User: How can an antibody grip a site that mixes charges, greasy side chains and exposed backbone? My target is a BlaI/MecI/CopY family transcriptional regulator from Actinomycetes.

Target: MSAESPAREPSVERSSGGAARRRPGMLEDEVLAVLWTAGRAMTPAEVRGRLDDRLAYTTVMSTLARMHRKGLVSRRPVKKGYSYLPTVDEASHTARAMTDLLSRRHDHAGVLARFVSSLSPEDEALLQRMLGGGEDA

Starting antibody Fv: VH: EVQLVQSGAEVKKPGESLKISCKGSGYSFTAADIGWVRQMPGKGLEWMGLIIPVFLLTEYSPSFQGQVTISADKSITTAYLQWSSLKASDTAMYYCARQDWGRGGTLLSWGQGTLVTVSS VL: DIVMTQTPLSSPVTLGQPASISCRSSQSLEDVYGTNYLSWLQQRPGQPPRLLIYEASKRFSGVPDRFSGSGAGTDFTLKISRVEAEDVGVYYCMQSFETPPTFGGGTKVEIK

A model of the two together, with the target as the first chain:
Amino acid sequence: MSAESPAREPSVERSSGGAARRRPGMLEDEVLAVLWTAGRAMTPAEVRGRLDDRLAYTTVMSTLARMHRKGLVSRRPVKKGYSYLPTVDEASHTARAMTDLLSRRHDHAGVLARFVSSLSPEDEALLQRMLGGGEDA
Amino acid sequence: EVQLVQSGAEVKKPGESLKISCKGSGYSFTAADIGWVRQMPGKGLEWMGLIIPVFLLTEYSPSFQGQVTISADKSITTAYLQWSSLKASDTAMYYCARQDWGRGGTLLSWGQGTLVTVSS
Amino acid sequence: DIVMTQTPLSSPVTLGQPASISCRSSQSLEDVYGTNYLSWLQQRPGQPPRLLIYEASKRFSGVPDRFSGSGAGTDFTLKISRVEAEDVGVYYCMQSFETPPTFGGGTKVEIK
Repeated sequence: MSAESPAREPSVERSSGGAARRRPGMLEDEVLAVLWTAGRAMTPAEVRGRLDDRLAYTTVMSTLARMHRKGLVSRRPVKKGYSYLPTVDEASHTARAMTDLLSRRHDHAGVLARFVSSLSPEDEALLQRMLGGGEDA
Repeated sequence: EVQLVQSGAEVKKPGESLKISCKGSGYSFTAADIGWVRQMPGKGLEWMGLIIPVFLLTEYSPSFQGQVTISADKSITTAYLQWSSLKASDTAMYYCARQDWGRGGTLLSWGQGTLVTVSS
Repeated sequence: DIVMTQTPLSSPVTLGQPASISCRSSQSLEDVYGTNYLSWLQQRPGQPPRLLIYEASKRFSGVPDRFSGSGAGTDFTLKISRVEAEDVGVYYCMQSFETPPTFGGGTKVEIK
């Protein structure tokens, strides 16, 4: 049975804008996905346009500023403000996340075995080639 | 420590092709641009262009558009500057530098330079 | 293109004395947030350039505090409070406000 999100509630404290109402990291992942799909630098307005139409401009701005401080995005000056790029490509980001998940487990062999068995045939063949299991020259 | 190591000096004849390299280490290669700067003998500095490694996008100075090709290989953290047909006027020192927009687009880490000499 | 004009072209200086280099841009280098996209580079004889100052006044890591940058808009200054023998070389200002980035013509600092 999947867990359900709690209903929205007013925040008791308003020290950091939308943080109490949206899980951190979820918006950052959505912003990264927008940037990777665009394949170009994007302004906060452009990013907002690709996201939920209920997001405040200032929420997107503050998220990009925070991501910049964390080193997740770089920025370029434009006539009014900045445009943003991710600092890593999607494949590198995803591989890092997968590696982090594995490193937190004691049973690496069990996790890897189940991961490999869940691969599509195409991805399994790819992996075998990369590891030298696929009949290289 | 951030390092940019360039390929060695080249002596070429007019009409020959050339590809010089700039290998970066000590930083996330996709987190900063690689710019190329020409210094003709006894002259100042000229920005030629850059590559944005995360998407392999290039920008060129209008003076160098169509004259050179900038490229990169992310898997070996290397940027390249390439001529299809060298001219004697291409004789110069060529630098790569990390162009960092977190510091206003300044050129902070410089390679040692690659001297290209083009003569008959 | 933004034209960068440096003065003087040559600055002979007695060891231990200050040096001052001026850079003027053909248009403002200041964005709406007050950031000035002006850098100062040093090229010692036979060496690649190295960064001294970025964003007009911010000293790069490892650069001695005798180097300071000031100015905004179109007028910028690099100062060396006490010139040392190792400071000999050519100094360039560079704008990165718009493409293409452009350099000043350079100022040669030498010991007289």

Reply: It must cover nonpolar surface while giving buried polar groups partners. All structures and outcomes here are computed predictions, unchecked by experiment. Numbering runs sequentially along each chain, without an antibody scheme. Each variant is made from and compared with the reference, the best design so far.

User: Evaluate the effect of light-chain Tyr33Glu on affinity.

Reply: This CDR-L1 tyrosine has no assignable contacts, because the starting design cannot be placed reliably. Predicted affinity increases greatly. The glutamate forms a salt bridge with target Arg75 and rests against target Tyr82, so charge pairing probably anchors the loop. This becomes the reference.

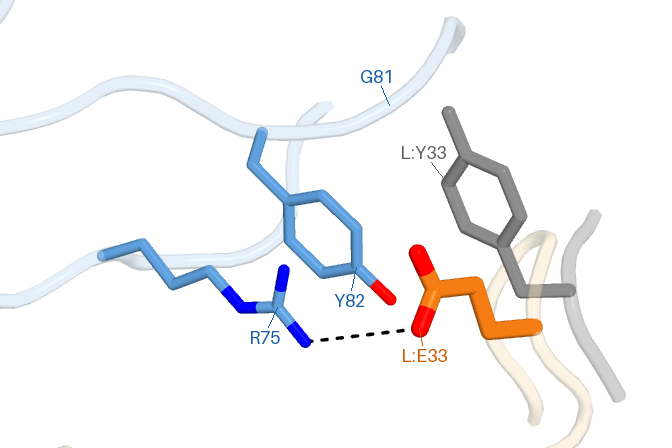
Light-chain Tyr33Glu near target Arg75 and Tyr82, with the old side chain gray, the new orange and target residues blue. Only one of the repeated predictions is pictured each time, with dashes for its possible hydrogen bonds; the text follows the consensus of the predictions, so the two can differ.

User: Would heavy-chain Ala31Tyr and Ile52Leu with light-chain Asp31Tyr and Glu33Tyr give me a better binder?

Reply: The alanine grazes target Thr87 and the isoleucine meets Leu85, while the two acids hold target Tyr82 and Arg75. No, a far worse binder is predicted, with no dependable placement. Losing the acids may matter, but no edit is isolated.

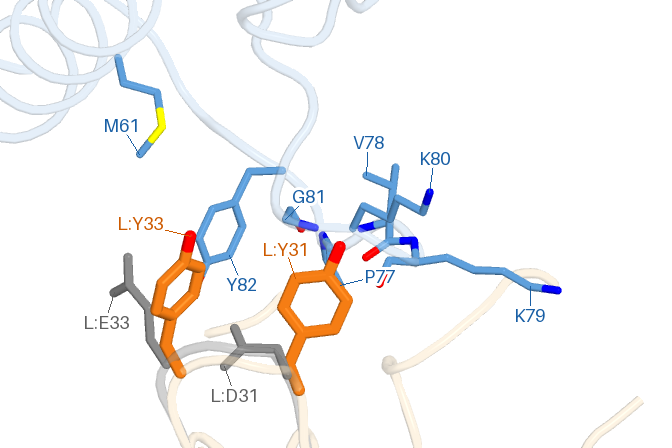
Light-chain Asp31Tyr and Glu33Tyr, overlaid on the earlier pose near target Pro77 and Tyr82.

User: Predict the outcome of heavy-chain Ile52His on complex formation.

Reply: This CDR-H2 isoleucine lies against target Leu85. Complex formation is predicted to be favoured. Histidine keeps that contact and hydrogen-bonds to the target's Pro86 backbone, plausibly seating the loop better. Neighbouring contacts shift too: heavy-chain Val54 gains target Pro86 and Thr87, while heavy-chain Trp101 leaves target Pro77. The edit joins the reference.

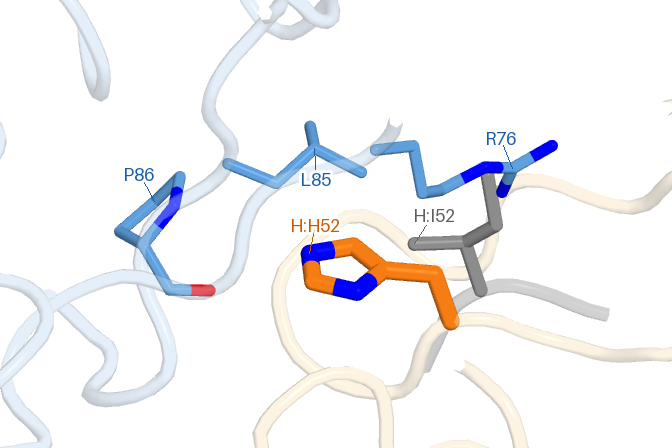
Heavy-chain Ile52His near target Arg76, Leu85 and Pro86.

User: Does heavy-chain Asp33Tyr undermine what the reference does well?

Reply: This CDR-H1 aspartate has no consistent target partner. Yes, the edit severely undermines predicted binding, leaving no reliable pose. Direct contacts do not explain this.

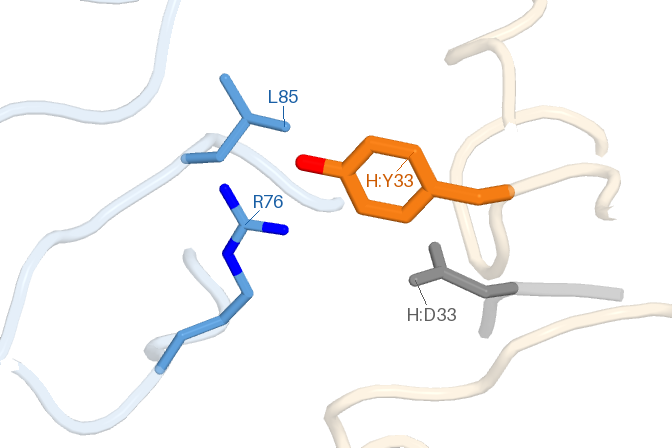
Heavy-chain Asp33Tyr near target Arg76 and Leu85.

User: Evaluate heavy-chain Thr30Ala, Leu57Tyr and Trp101Asp with light-chain Thr99Tyr.

Reply: Heavy-chain Thr30 hydrogen-bonds to the target's Thr87 backbone, and the leucine skims target Gly39, Arg40 and Leu85. The tryptophan and light-chain Thr99 both engage target Arg76. Predicted affinity decreases sharply, and the placement becomes uncertain. Removing several contacts together is a likely cause.

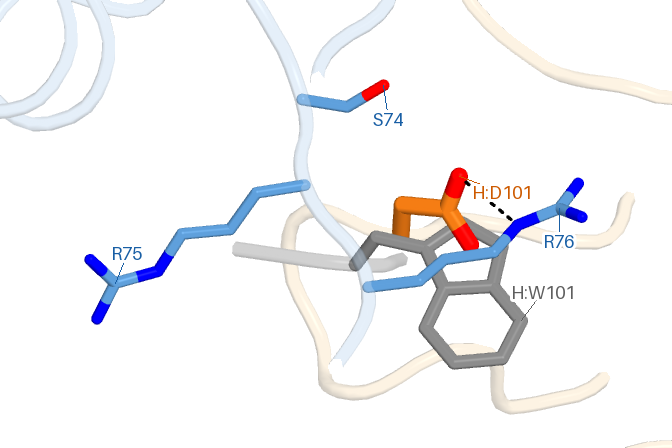
Heavy-chain Trp101Asp near target Ser74, Arg75 and Arg76.

User: Would ordering heavy-chain Thr30Asn, Leu50Val and Glu59Asp with light-chain Asp31Tyr give me a better binder?

Reply: The threonine hydrogen-bonds to target Thr87, the leucine lacks a regular partner, the glutamate pairs with target Arg76, and the aspartate hydrogen-bonds to target Tyr82. No, a far worse binder is expected, without a trustworthy pose. These polar contacts may need precise reach, though individual effects are unresolved.

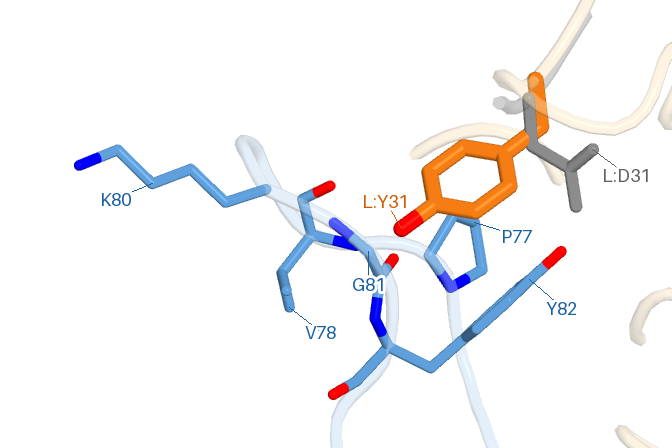
Light-chain Asp31Tyr, overlaid on the earlier pose near target Pro77 and Tyr82.

User: Predict the outcome of heavy-chain Asp33Met.

Reply: Again, the aspartate makes no lasting target contact. Complex formation is predicted to be strongly disfavoured, with no clear binding arrangement. Two larger, neutral replacements fare badly, suggesting that small size or negative charge near target Arg76 matters.

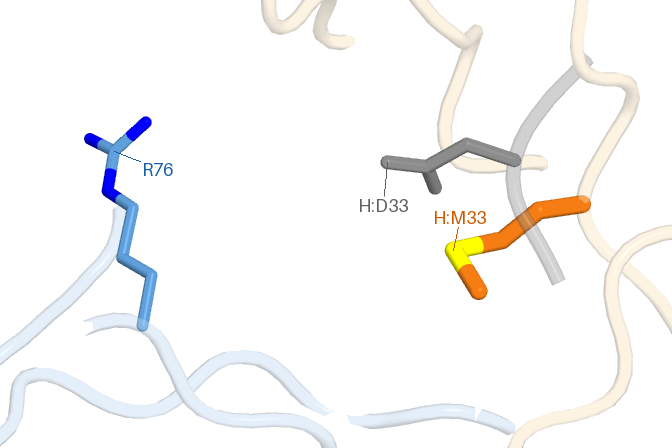
Heavy-chain Asp33Met near target Arg76.

User: Do heavy-chain Ala31Tyr, Phe55Ala and Trp101Val with light-chain Val32Asp undermine the reference?

Reply: The CDR-H2 phenylalanine covers target Trp36, Gly39, Leu85 and Pro86. The alanine brushes target Thr87, the tryptophan meets Arg76, and the valine meets Tyr82. Yes, predicted binding suffers greatly, and no pose is convincing. Uncovering the hydrophobic patch could contribute, but so could the other edits.

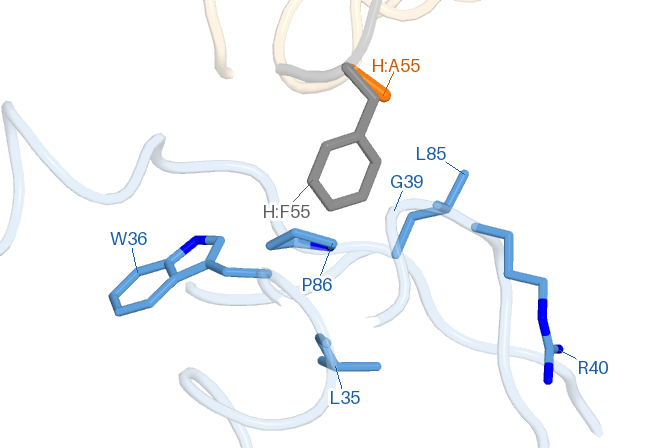
Heavy-chain Phe55Ala, overlaid on the earlier pose near target Trp36, Leu85 and Pro86.

User: Evaluate the effect of heavy-chain Val54Phe on affinity.

Reply: This CDR-H2 valine lies along target Pro86 through Asp89. Predicted affinity decreases. The ring reaches target Trp36 but leaves Thr87. Heavy-chain His52 loses its hydrogen bond, and heavy-chain Lys74 its salt bridge with target Asp89, suggesting that the bulk displaces the loop.

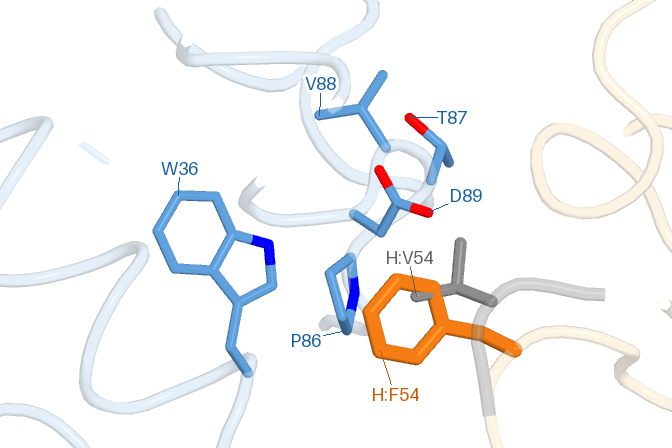
Heavy-chain Val54Phe near target Trp36 and Pro86 through Asp89.

User: Would heavy-chain His52Val give me a better binder?

Reply: The histidine touches target Leu85 and bonds to the Pro86 backbone. No, a worse binder is predicted. Valine keeps the packing but cannot make that hydrogen bond, and heavy-chain Val54 loses target Thr87 and Val88. A new salt bridge from heavy-chain Asp33 to target Arg76 apparently cannot compensate.

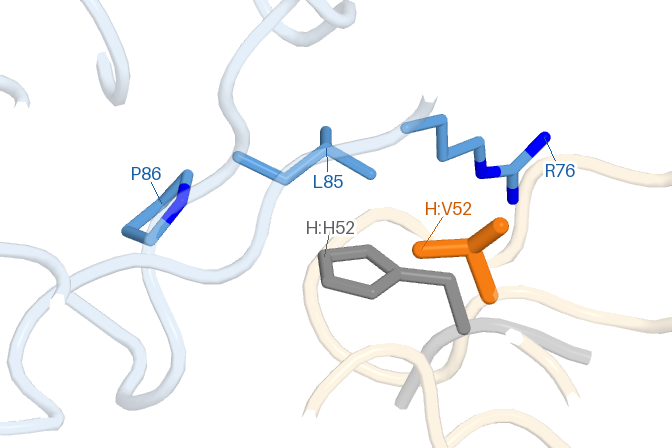
Heavy-chain His52Val near target Arg76, Leu85 and Pro86.

User: Predict the outcome of light-chain Glu33Tyr.

Reply: The glutamate pairs with target Arg75 and contacts Tyr82. Complex formation is predicted to be strongly disfavoured. Tyrosine still meets target Tyr82, but the salt bridge disappears and light-chain Val32 leaves that ring. This supports the charge pair as an anchor.

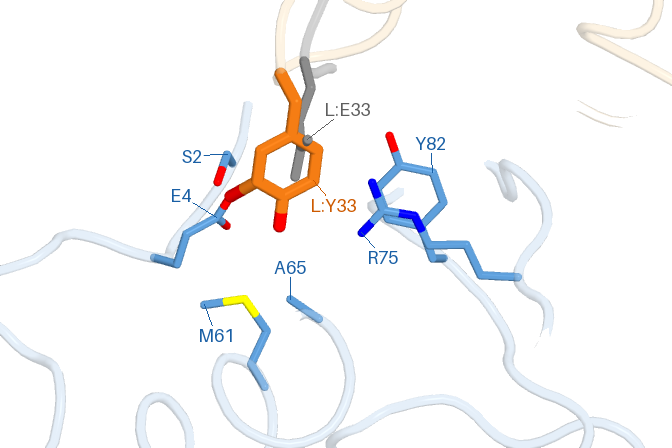
Light-chain Glu33Tyr near target Arg75 and Tyr82.

User: Does heavy-chain His52Tyr undermine the reference?

Reply: The histidine's partners are target Leu85 and the Pro86 backbone. Yes, it undermines modelled binding. Tyrosine preserves both interactions, yet heavy-chain Val54 loses target Pro86 and Thr87. The hydrogen bond alone seems insufficient, and histidine's smaller ring probably fits better.

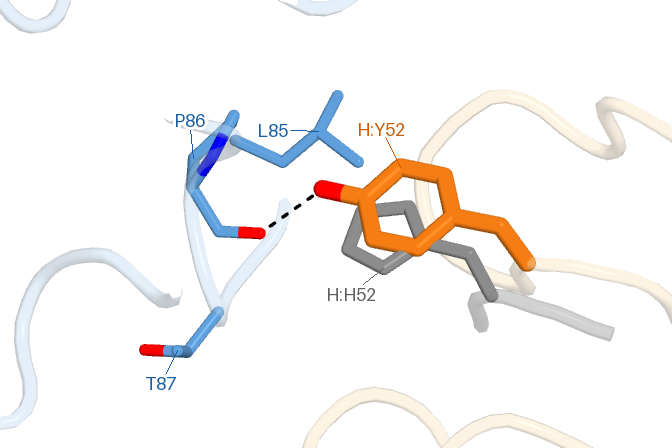
Heavy-chain His52Tyr near target Leu85, Pro86 and Thr87.

User: Evaluate the effect of light-chain Phe97Tyr.

Reply: This CDR-L3 phenylalanine rests on target Pro77. There is no discernible effect on predicted affinity. Tyrosine makes the same contact, its hydroxyl apparently adding nothing, so the reference stays.

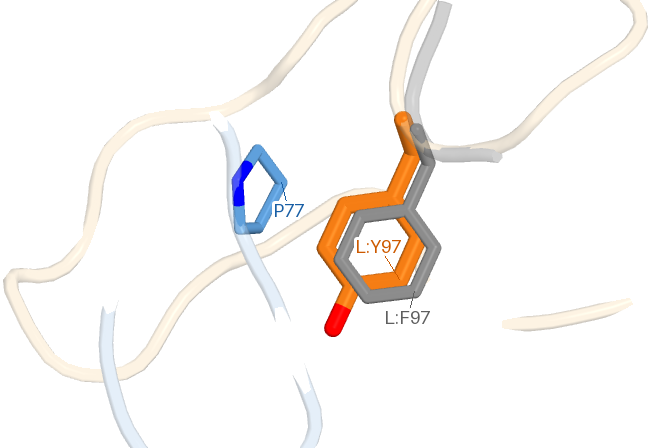
Light-chain Phe97Tyr near target Pro77.

User: Would heavy-chain Ala31Tyr, Val54Phe, Trp101Phe and Gly102Leu give me a better binder?

Reply: On the target, the alanine grazes Thr87, the valine follows Pro86 through Asp89, the tryptophan meets Arg76, and the glycine just reaches His68. No, a worse binder is predicted. The new tyrosine and leucine add packing, but heavy-chain Phe54 retains only target Asp89, and heavy-chain Thr30 and His52 lose their hydrogen bonds. The combined bulk may unseat these loops.

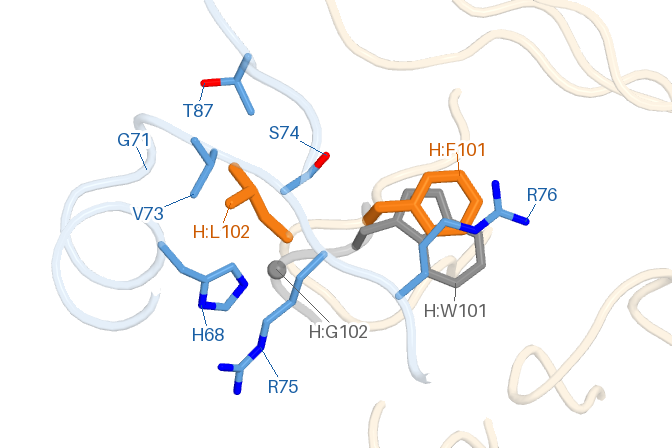
Heavy-chain Trp101Phe and Gly102Leu near target His68, Gly71, Ser74 and Arg76.

User: Predict the outcome of light-chain Val32Ala.

Reply: This CDR-L1 valine leans on target Tyr82. The edit is predicted to leave complex formation essentially unaffected. Alanine gives up the contact, which therefore seems dispensable. The reference keeps valine.

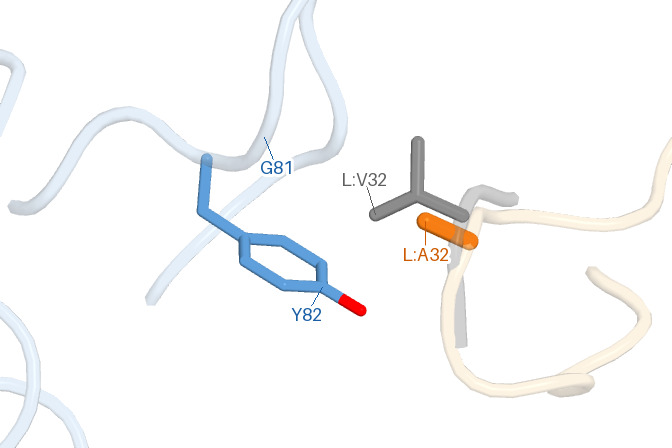
Light-chain Val32Ala near target Gly81 and Tyr82.

User: Do heavy-chain Val54Ile, Trp101Tyr and Gly102Val with light-chain Phe97Met undermine the reference?

Reply: The valine lines target Pro86 through Asp89, and the phenylalanine covers target Pro77. In CDR-H3, the tryptophan meets target Arg76 and the glycine brushes His68. No, they are predicted to build on it, and all are kept.

Isoleucine, tyrosine and methionine preserve the packing. Heavy-chain Tyr101 adds a hydrogen bond between its backbone and that of target Arg75. Heavy-chain Val102 gains a backbone hydrogen bond with target His68 and sits against Gly71 and Ser74. Closer CDR-H3 engagement may explain the gain, though no single edit can be credited.

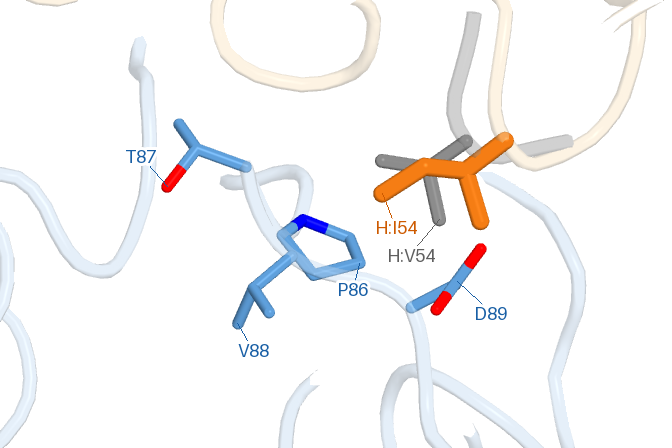
Heavy-chain Val54Ile near target Pro86 through Asp89.

User: Which design is best overall?

Reply: That variant, predicted to bind far better than the start. It carries heavy-chain Ile52His, Val54Ile, Trp101Tyr and Gly102Val, plus light-chain Tyr33Glu and Phe97Met, and its interface is confidently modelled.

Final design: VH: EVQLVQSGAEVKKPGESLKISCKGSGYSFTAADIGWVRQMPGKGLEWMGLIHPIFLLTEYSPSFQGQVTISADKSITTAYLQWSSLKASDTAMYYCARQDYVRGGTLLSWGQGTLVTVSS VL: DIVMTQTPLSSPVTLGQPASISCRSSQSLEDVEGTNYLSWLQQRPGQPPRLLIYEASKRFSGVPDRFSGSGAGTDFTLKISRVEAEDVGVYYCMQSMETPPTFGGGTKVEIK

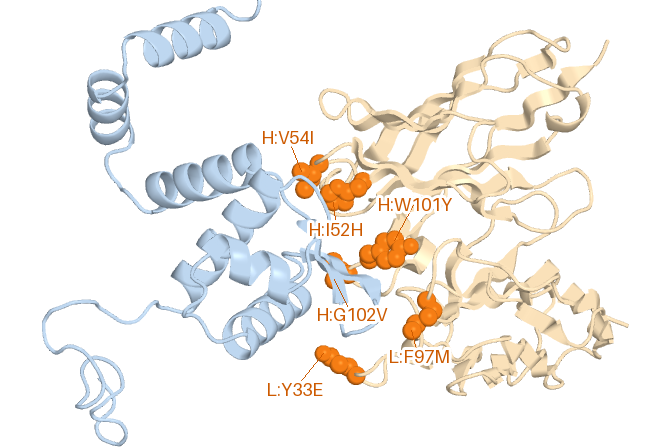
The final complex, with the target pale blue, the binder pale orange and side chains differing from the start as orange spheres.

User: What does this target want from a binder?

Reply: The predictions favour complementary charges: light-chain Glu33 against target Arg75, heavy-chain Glu59 against target Arg76, and heavy-chain framework Lys74 against target Asp89. Only the first is tested alone.

They also favour hydrogen bonds to the target backbone, from compact heavy-chain His52 and from heavy-chain Thr30, Ala31 and Tyr101. Polar light-chain Asp31 and Thr99 bond to target Tyr82 and Arg76. For packing, heavy-chain Phe55 lays a ring on the patch around target Trp36 and Leu85, while heavy-chain Ile54 and Val102 supply modest branched side chains. Light-chain positions 32 and 97 tolerate some change.

The predictions argue against tyrosine at light-chain 33, larger neutral replacements for heavy-chain Asp33, and six-membered rings at heavy-chain 52 or 54, where extra bulk appears to cost neighbouring contacts.